# Minibinder mutations against a Polaromonas DUF4156 domain-containing protein

Target sequence: MAGLAALLSACVAPGSQLESPPQTVQLDGHAYRVEQITASTWSAQAPRHLPDGPQKKANLVRAIEKASSCKVTDSSYGAGGVALNAQVDCGSRLKN

Starting binder sequence: SEDEEELARVLRVLRILIRMLEASKNMRKVIRDIEEFLERQIERARSERNRRRFENLKRKFEIKFQFVRRDRRYIRDLQELVDNQ

Computed backbone of the complex, before any changes:
């Protein structure tokens, strides 16, 4: 009886199996791909043809905020500048 | 192999998190994210071999975090740890 509860606990371990699958967020007529990397780190990519700059970065941040329903607190581009990685804070979630 | 593919994915995420640690103004939050990530990988490891690898990584990271909290220059030691896996 106790063994069944332990197996169910292992089966319902939330972190690795329940991270959000990749999703798409539409912003300014473009599809941004967003995925959850860890409980509080997210990653987003813009369409490859979009020019680099502060507008693309702002939309990457907004895409992460829309997908996660959390506020981005820190962000950094990954290797090669392809993906924007961001730390989110869900204790201060955007409730609207 | 499945073990090596899993390890490569875990190391790739750790490199992302270490870059976030370098960039973040809230170091403690990123450290917690790394700790929680490693704990999840231990729980979901596909094999006993990889579980031991992830447990060993977590232990080594925890030791390094004692130094990183005092001096950000020690973040490079975390990168070395991952590269030496």
């Amino acid at each position: 009886m106790a063994g069944l509860a332990a197996l169910l606990s292992a089966c319902v371990a939330p972190g690795s199996q329940l991270e959000s699958p990749p999703q798409t967020v539409q912003l300014d007529g473009h599809a941004y791909r967003v995925e959850q990397i860890t409980a509080s780190t997210w990653s987003a990519q813009a369409p490859r043809h979009l020019p680099d700059g502060p507008q693309k970065k702002a939309n990457l941040v907004r895409a992460i905020e829309k997908a996660s329903s959390c506020k981005v607190t820190d962000s950094s581009y990954g290797a090669g500048g392809v993906a924007l990685n961001a730390q989110v804070d869900c204790g201060s979630r955007l409730k609207n | 192999s499945e073990d090596e593919e899993e390890l490569a994915r875990v190391l790739r995420v750790l490199r992302i998190l270490i870059r976030m640690l370098e960039a973040s103004k809230n170091m403690r939050k990123v450290i917690r994210d790394i700790e929680e990530f490693l704990e999840r990988q231990i729980e979901r490891a596909r094999s006993e071999r990889n579980r031991r690898r992830f447990e060993n990584l977590k232990r080594k990271f925890e030791i390094k975090f004692q130094f990183v909290r005092r001096d950000r220059r020690y973040i490079r030691d975390l990168q070395e740890l991952v590269d030496n896996q």

All structures and binding changes described here were computed predictions, not measurements.

## The loop at target D74 and helix 2

Following S24T+E39D, the binder–target complex showed severely impaired predicted binding compared with the starting design. Binder S24, in the loop after helix 1, had rested against target D74 and hydrogen-bonded to it, while binder E39 on helix 2 had no lasting partner. The mutant could not be placed reliably on the target, so its contacts could not explain why two conservative changes cost so much. Neither was kept.

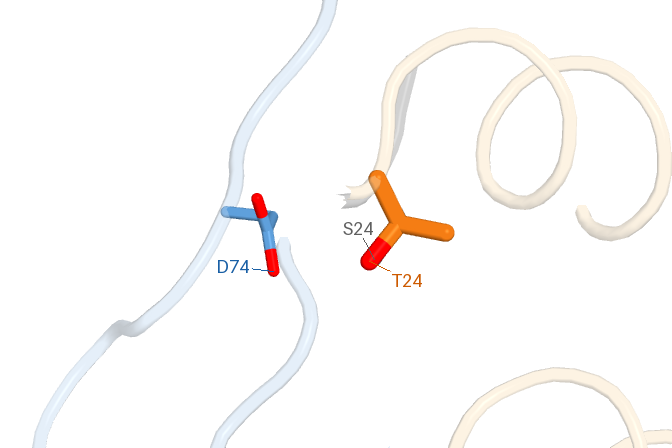
S24T beside target D74, with the mutant laid onto the earlier pose, the old side chain in gray, the new one in orange and the target residue in blue. The close-ups each come from a single predicted structure, whose polar contacts are dashed; a bond that most other predictions lack is treated as absent in the text.

The model suggested that Q41V+R44H left affinity for the target about where it was. On helix 2, binder Q41 had made no consistent contact and binder R44 had only grazed target Q17. Neither replacement engaged the target, although the pose shifted. These positions probably had little to lose in the starting design, which remained the best so far.

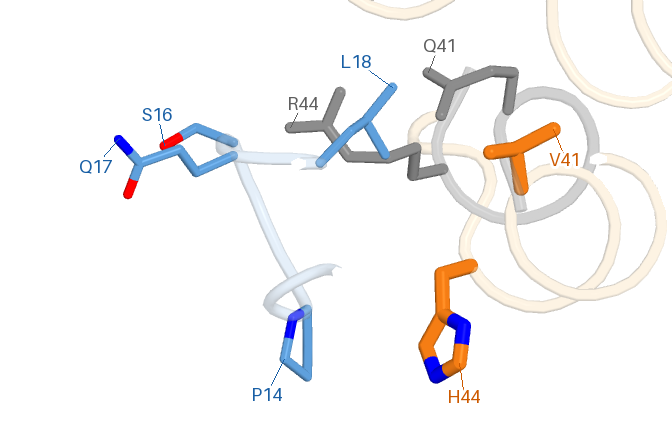
Q41V+R44H, shown with target P14, S16, Q17 and L18.

With F37H+E43S in place, predicted binding fell sharply. Binder F37 on helix 2 had leaned on target T38, a contact that histidine did not maintain, while binder position 43 stayed clear of the target throughout. A more polar ring may have been a poorer partner for the threonine methyl group, though the two mutations were not tested separately. Both were dropped.

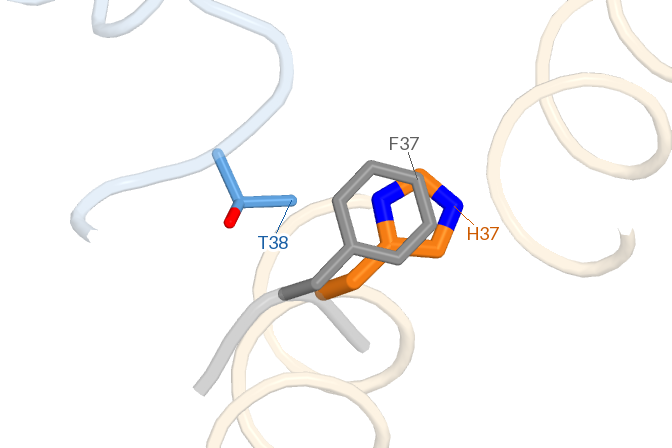
F37H, shown with target T38.

## Helices 1 and 2 and the loop between them

The short version for L17H+K25H: likely much worse binding. Binder L17 on helix 1 had lain against target T38 and T41, and the backbone of binder loop residue K25 had hydrogen-bonded to target D74. Neither histidine held a contact, and the binder adopted a different pose. Disturbing two separate attachment points may have undone the original arrangement. The starting design was retained.

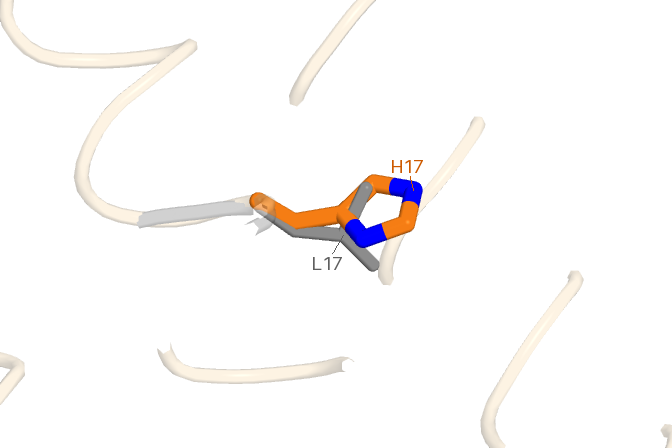
L17H, with the old binder laid onto the new pose and no target residue near enough to draw.

Once R40K+R44Q was made, predicted recognition of the target deteriorated greatly. On helix 2, binder R40 had touched target G15, whereas the lysine formed a salt bridge with target E19. Binder position 44 traded a glancing contact with target Q17 for packing against target L18. Elsewhere, binder D33 lost its hydrogen bond to target Q87. These exchanges did not clearly account for so large a drop, and they showed that a new salt bridge need not improve a prediction. The pair was discarded.

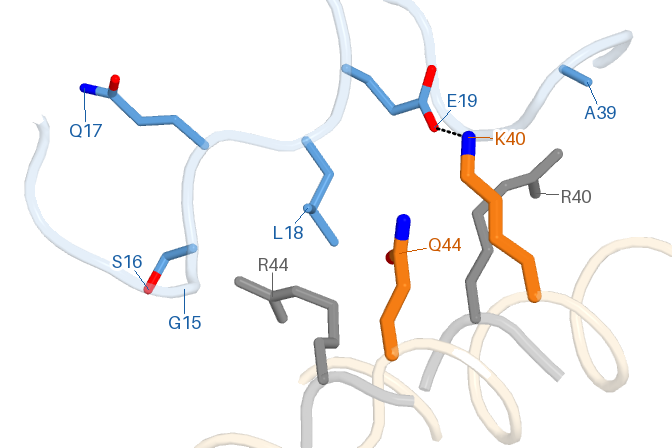
R40K+R44Q, shown with target residues including G15, Q17, L18 and E19.

Following K25Y+R40L, the complex showed far weaker modelled binding. Binder K25 had bonded to target D74 through its backbone, and binder R40 had sat against target G15. The mutant had no dependable pose from which to read new contacts. Replacing two positive side chains with largely hydrophobic ones may have suited the surface poorly, given the acidic target residues D74 and E19. The starting design stayed in place.

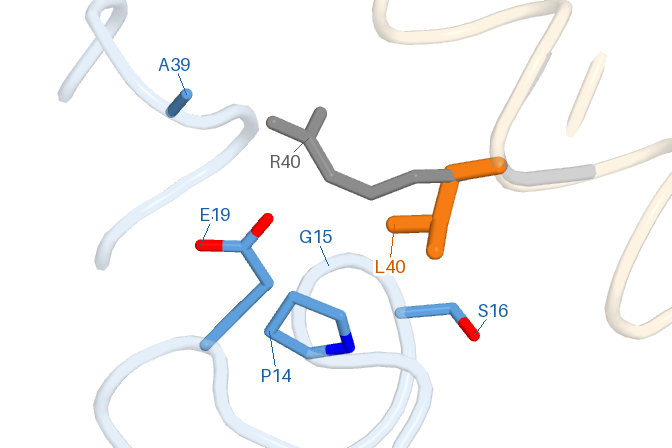
R40L laid onto the earlier pose, with target P14, G15, S16, E19 and A39.

The model suggested that V13F+I16T left affinity far lower than before. On helix 1, binder V13 had packed against target I37 and binder I16 against target N85. Both contacts disappeared, and the binder took up another pose. Phenylalanine may have been too bulky, or threonine too small and polar, but the pair could not distinguish these possibilities. Neither mutation was carried forward.

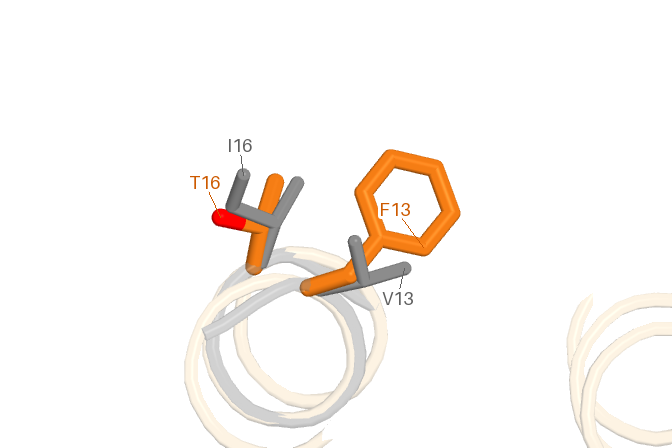
V13F+I16T, with the old binder laid onto the new pose and no target residue within drawing range.

With R19T+N26E in place, computed binding fell steeply. Binder R19 on helix 1 had hydrogen-bonded to the backbone of target Y77 and lain along target G78, while binder loop residue N26 had brushed target D74. The mutant's placement was too uncertain to assign contacts. Threonine may have lacked the necessary reach, and glutamate may have been repelled by target D74. The starting design was still the best so far.

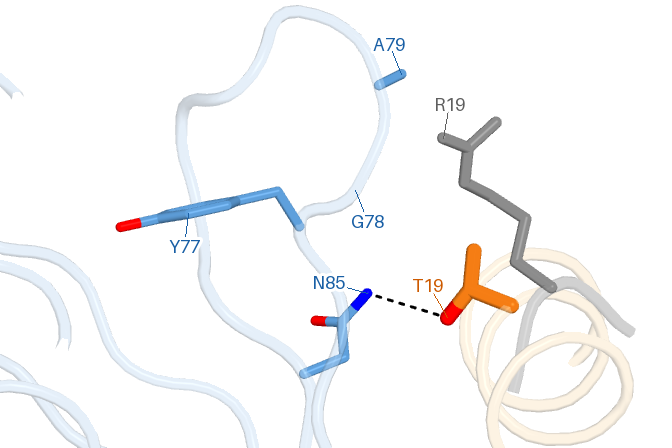
R19T, shown with target Y77, G78, A79 and N85.

The short version for L17S+S24T: likely better binding. Binder L17 had packed against target T38 and T41, whereas the small serine only skimmed target I37 and T38. Binder T24 preserved the hydroxyl group and the hydrogen bond to target D74. Nearby, binder K25 settled against target D74, binder K29 against target S40, and binder D33 gained a hydrogen bond to the backbone of target S40. In exchange, binder D33 lost its bonds to target T41 and Q87, and binder F37 came off target T38.

A smaller residue at binder position 17 may have let the loop and the start of helix 2 seat more closely. S24T had fared badly alongside E39D, so the accompanying mutation evidently mattered, and neither change here could be credited alone. L17S+S24T became the best design so far.

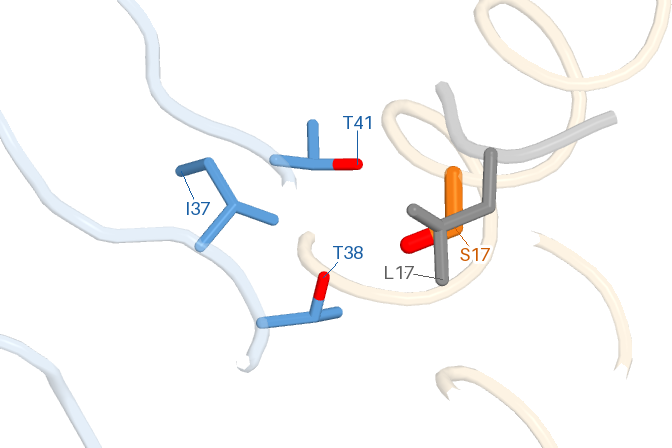
L17S, shown with target I37, T38 and T41.

When K25F+K29A was added to that design, predicted recognition of the target deteriorated. Binder F25 retained both the backbone hydrogen bond and the packing that lysine had made with target D74. Binder K29 on helix 2 had lain against target S40 and hydrogen-bonded to the backbone of target V88, but alanine merely grazed target Q87. Losing that long hydrogen-bond donor was a plausible cause, although removing the charge beside target D74 could also have contributed. The pair was not kept.

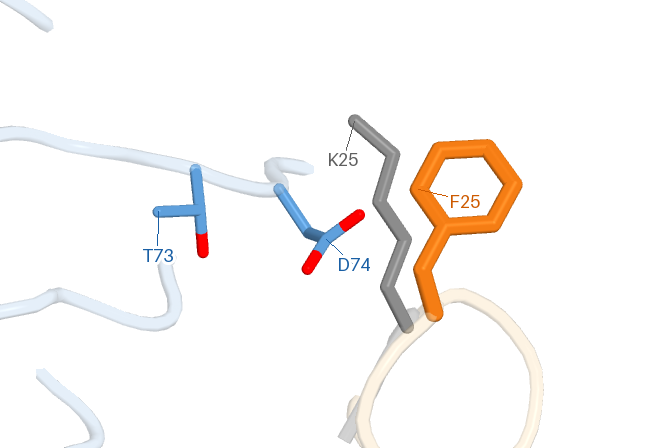
K25F, shown with target T73 and D74.

## Helix 2 opposite target P14 to E19 and T38

Following F37Y+R44N, the complex showed essentially unchanged predicted binding. In the best design so far, neither binder F37 nor binder R44 held a persistent contact. The tyrosine just reached target E19 and the asparagine just reached target Q17, apparently too lightly to matter. The L17S+S24T design was retained.

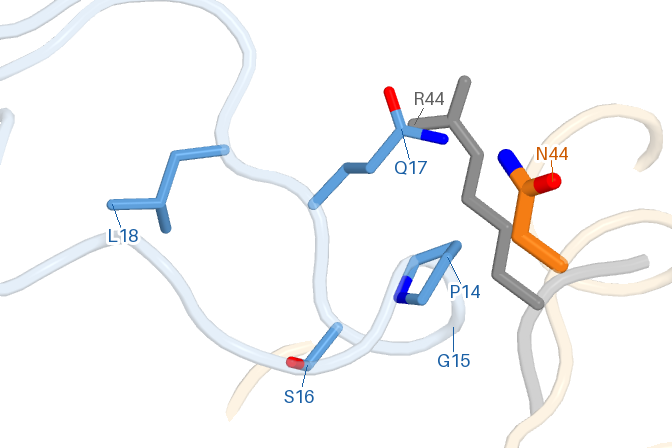
R44N, shown with target P14, G15, S16, Q17 and L18.

The model suggested that R44Y+R46V left affinity roughly where it had been. Binder Y44 lay against target P14 and G15, which the arginine had not engaged, while binder loop position 46 remained out of contact. Aromatic rings often sit well against proline and glycine, but this added packing brought no clear net benefit, and both mutations were set aside.

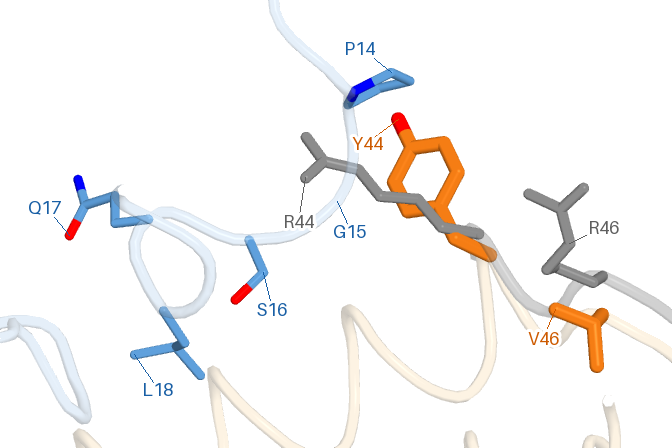
R44Y+R46V, shown with the target stretch from P14 to L18.

With F37V+D77R in place, predicted binding rose. Binder V37 packed against target T38, restoring a contact that phenylalanine had lost in the L17S+S24T design. Binder position 77, on helix 4, made no regular contact as either residue. Binder V13 also gained packing against target L18, while binder T24 gave up its hydrogen bond to target D74.

A compact nonpolar side chain may have fitted target T38 better than a ring in this arrangement, although an indirect effect of the D77R charge reversal could not be excluded. Both mutations joined L17S+S24T in the best design so far.

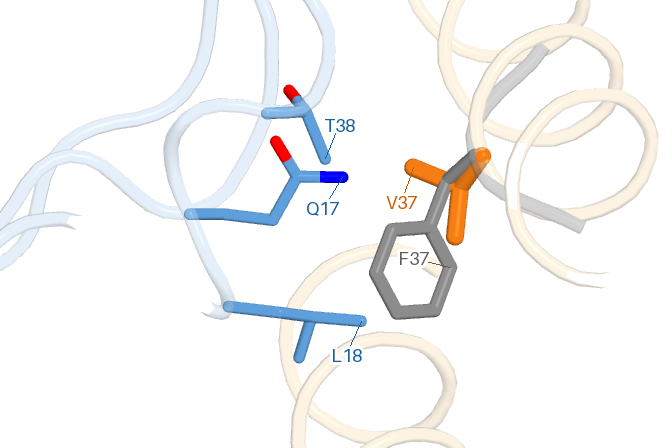
F37V, shown with target Q17, L18 and T38.

## Helix 1 and the loop along the target's strands

The short version for R12G+V13I: likely far worse binding. In the best design so far, binder R12 formed a salt bridge with target E35, which glycine could not replace. Binder I13 still met target I37 but lacked the valine's contact with target L18, and a salt bridge between binder R44 and target E19 also vanished. The lost charge pairs probably mattered, and glycine may also have loosened helix 1, but neither mutation was isolated. Both were rejected.

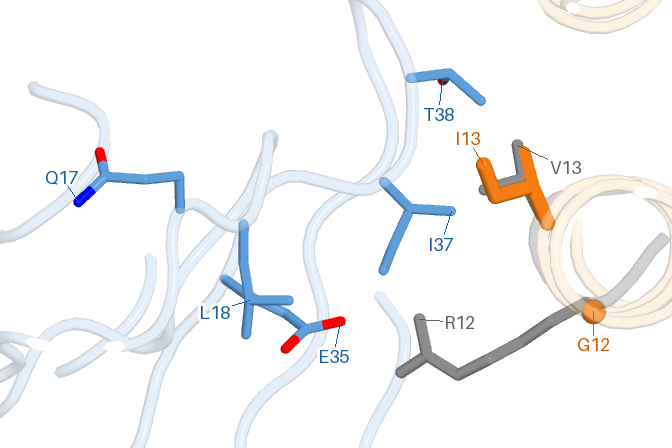
R12G+V13I, shown with target Q17, L18, E35, I37 and T38.

Once R19Q+E22A was made, recognition of the target was predicted to continue almost unaltered. Binder position 19 exchanged packing against target G78 for a hydrogen bond to target N85, and binder position 22, also on helix 1, had no stable partner before or after. Glutamine, still fairly long and polar, seemed to substitute one modest contact for another. The best design so far did not change.

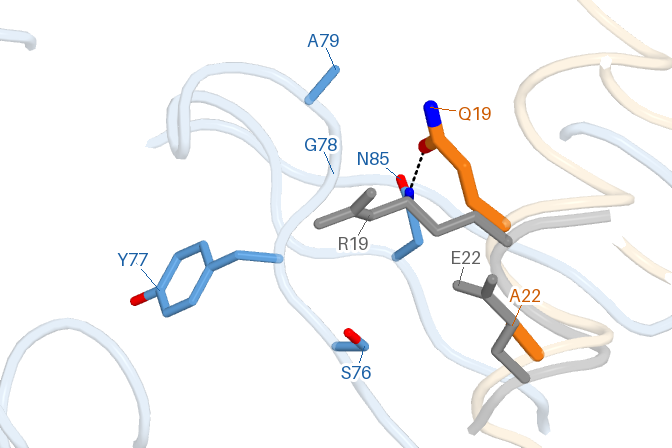
R19Q+E22A, shown with target S76, Y77, G78, A79 and N85.

Following K25F+V30A, the complex showed heavily impaired predicted binding. By this stage binder K25 formed a salt bridge with target D74, packed against it and bonded to it through the backbone, and also hydrogen-bonded to the backbone of target T73. Phenylalanine kept none of this. Binder position 30 on helix 2 only brushed target Q87 as either valine or alanine. Binder T24 regained its bond to target D74, but binder K29 and D33 lost their hold on target S40.

Both mutants containing K25F fared worse, consistent with a preference for positive charge beside target D74. However, each carried a second mutation, and phenylalanine had stayed in contact in the earlier one. This pair was also dropped.

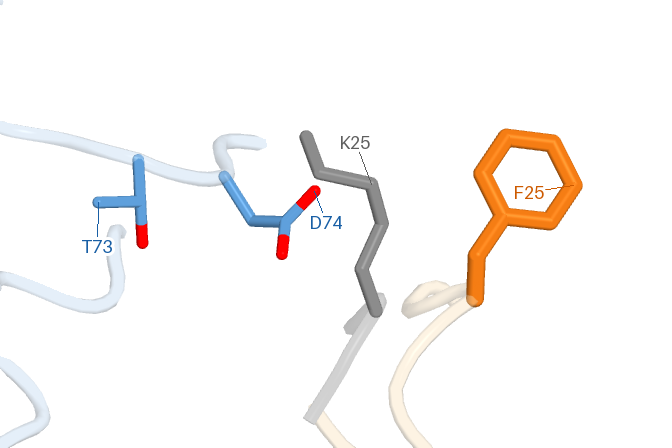
K25F, shown beside target T73 and D74.

## The whole interface

The best design overall was L17S+S24T+F37V+D77R, which had a confidently modelled interface and better predicted binding than the start.

Final binder sequence: SEDEEELARVLRVLRISIRMLEATKNMRKVIRDIEEVLERQIERARSERNRRRFENLKRKFEIKFQFVRRDRRYIRRLQELVDNQ

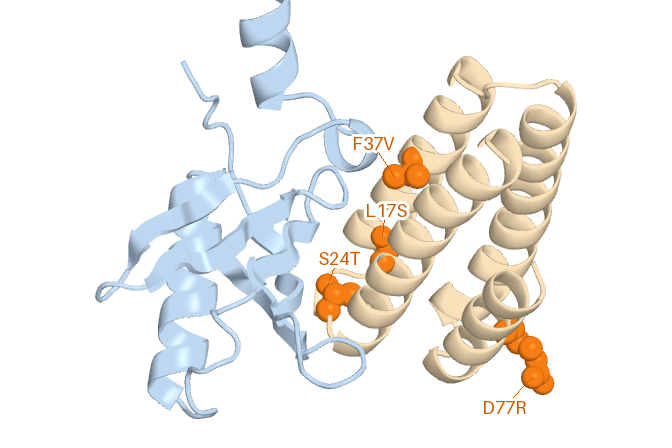
The final complex, with the target in pale blue, the binder in pale orange and the side chains that differ from the start as orange spheres.

The predictions favored a nonpolar center flanked by charged and hydrogen-bonding residues. In the center, binder V13 met target L18 and I37, binder I16 met target I37 and N85, binder M20 covered target N85 to Q87, and binder V37 met target T38. Small side chains at binder positions 17 and 37 featured in the improved mutants, each alongside another mutation.

Around that center, the preferred design placed positive binder residues R12, K25 and R44 against target E35, D74 and E19, respectively. The long binder K29 reached the backbone of target V88, binder D33 hydrogen-bonded to target T38 and S40, and binder T24 bonded to target Q87. Glutamine was tolerated at binder position 19, as were several residues at position 44 before its salt bridge appeared.

Because every mutation came in a pair, the warnings were tentative. The predictions favored avoiding glycine at binder position 12, extra bulk at 13, a small polar residue at 16, histidine at 17 or 37, alanine at 29 or 30, replacement of R40, and a ring in place of the lysine facing target D74.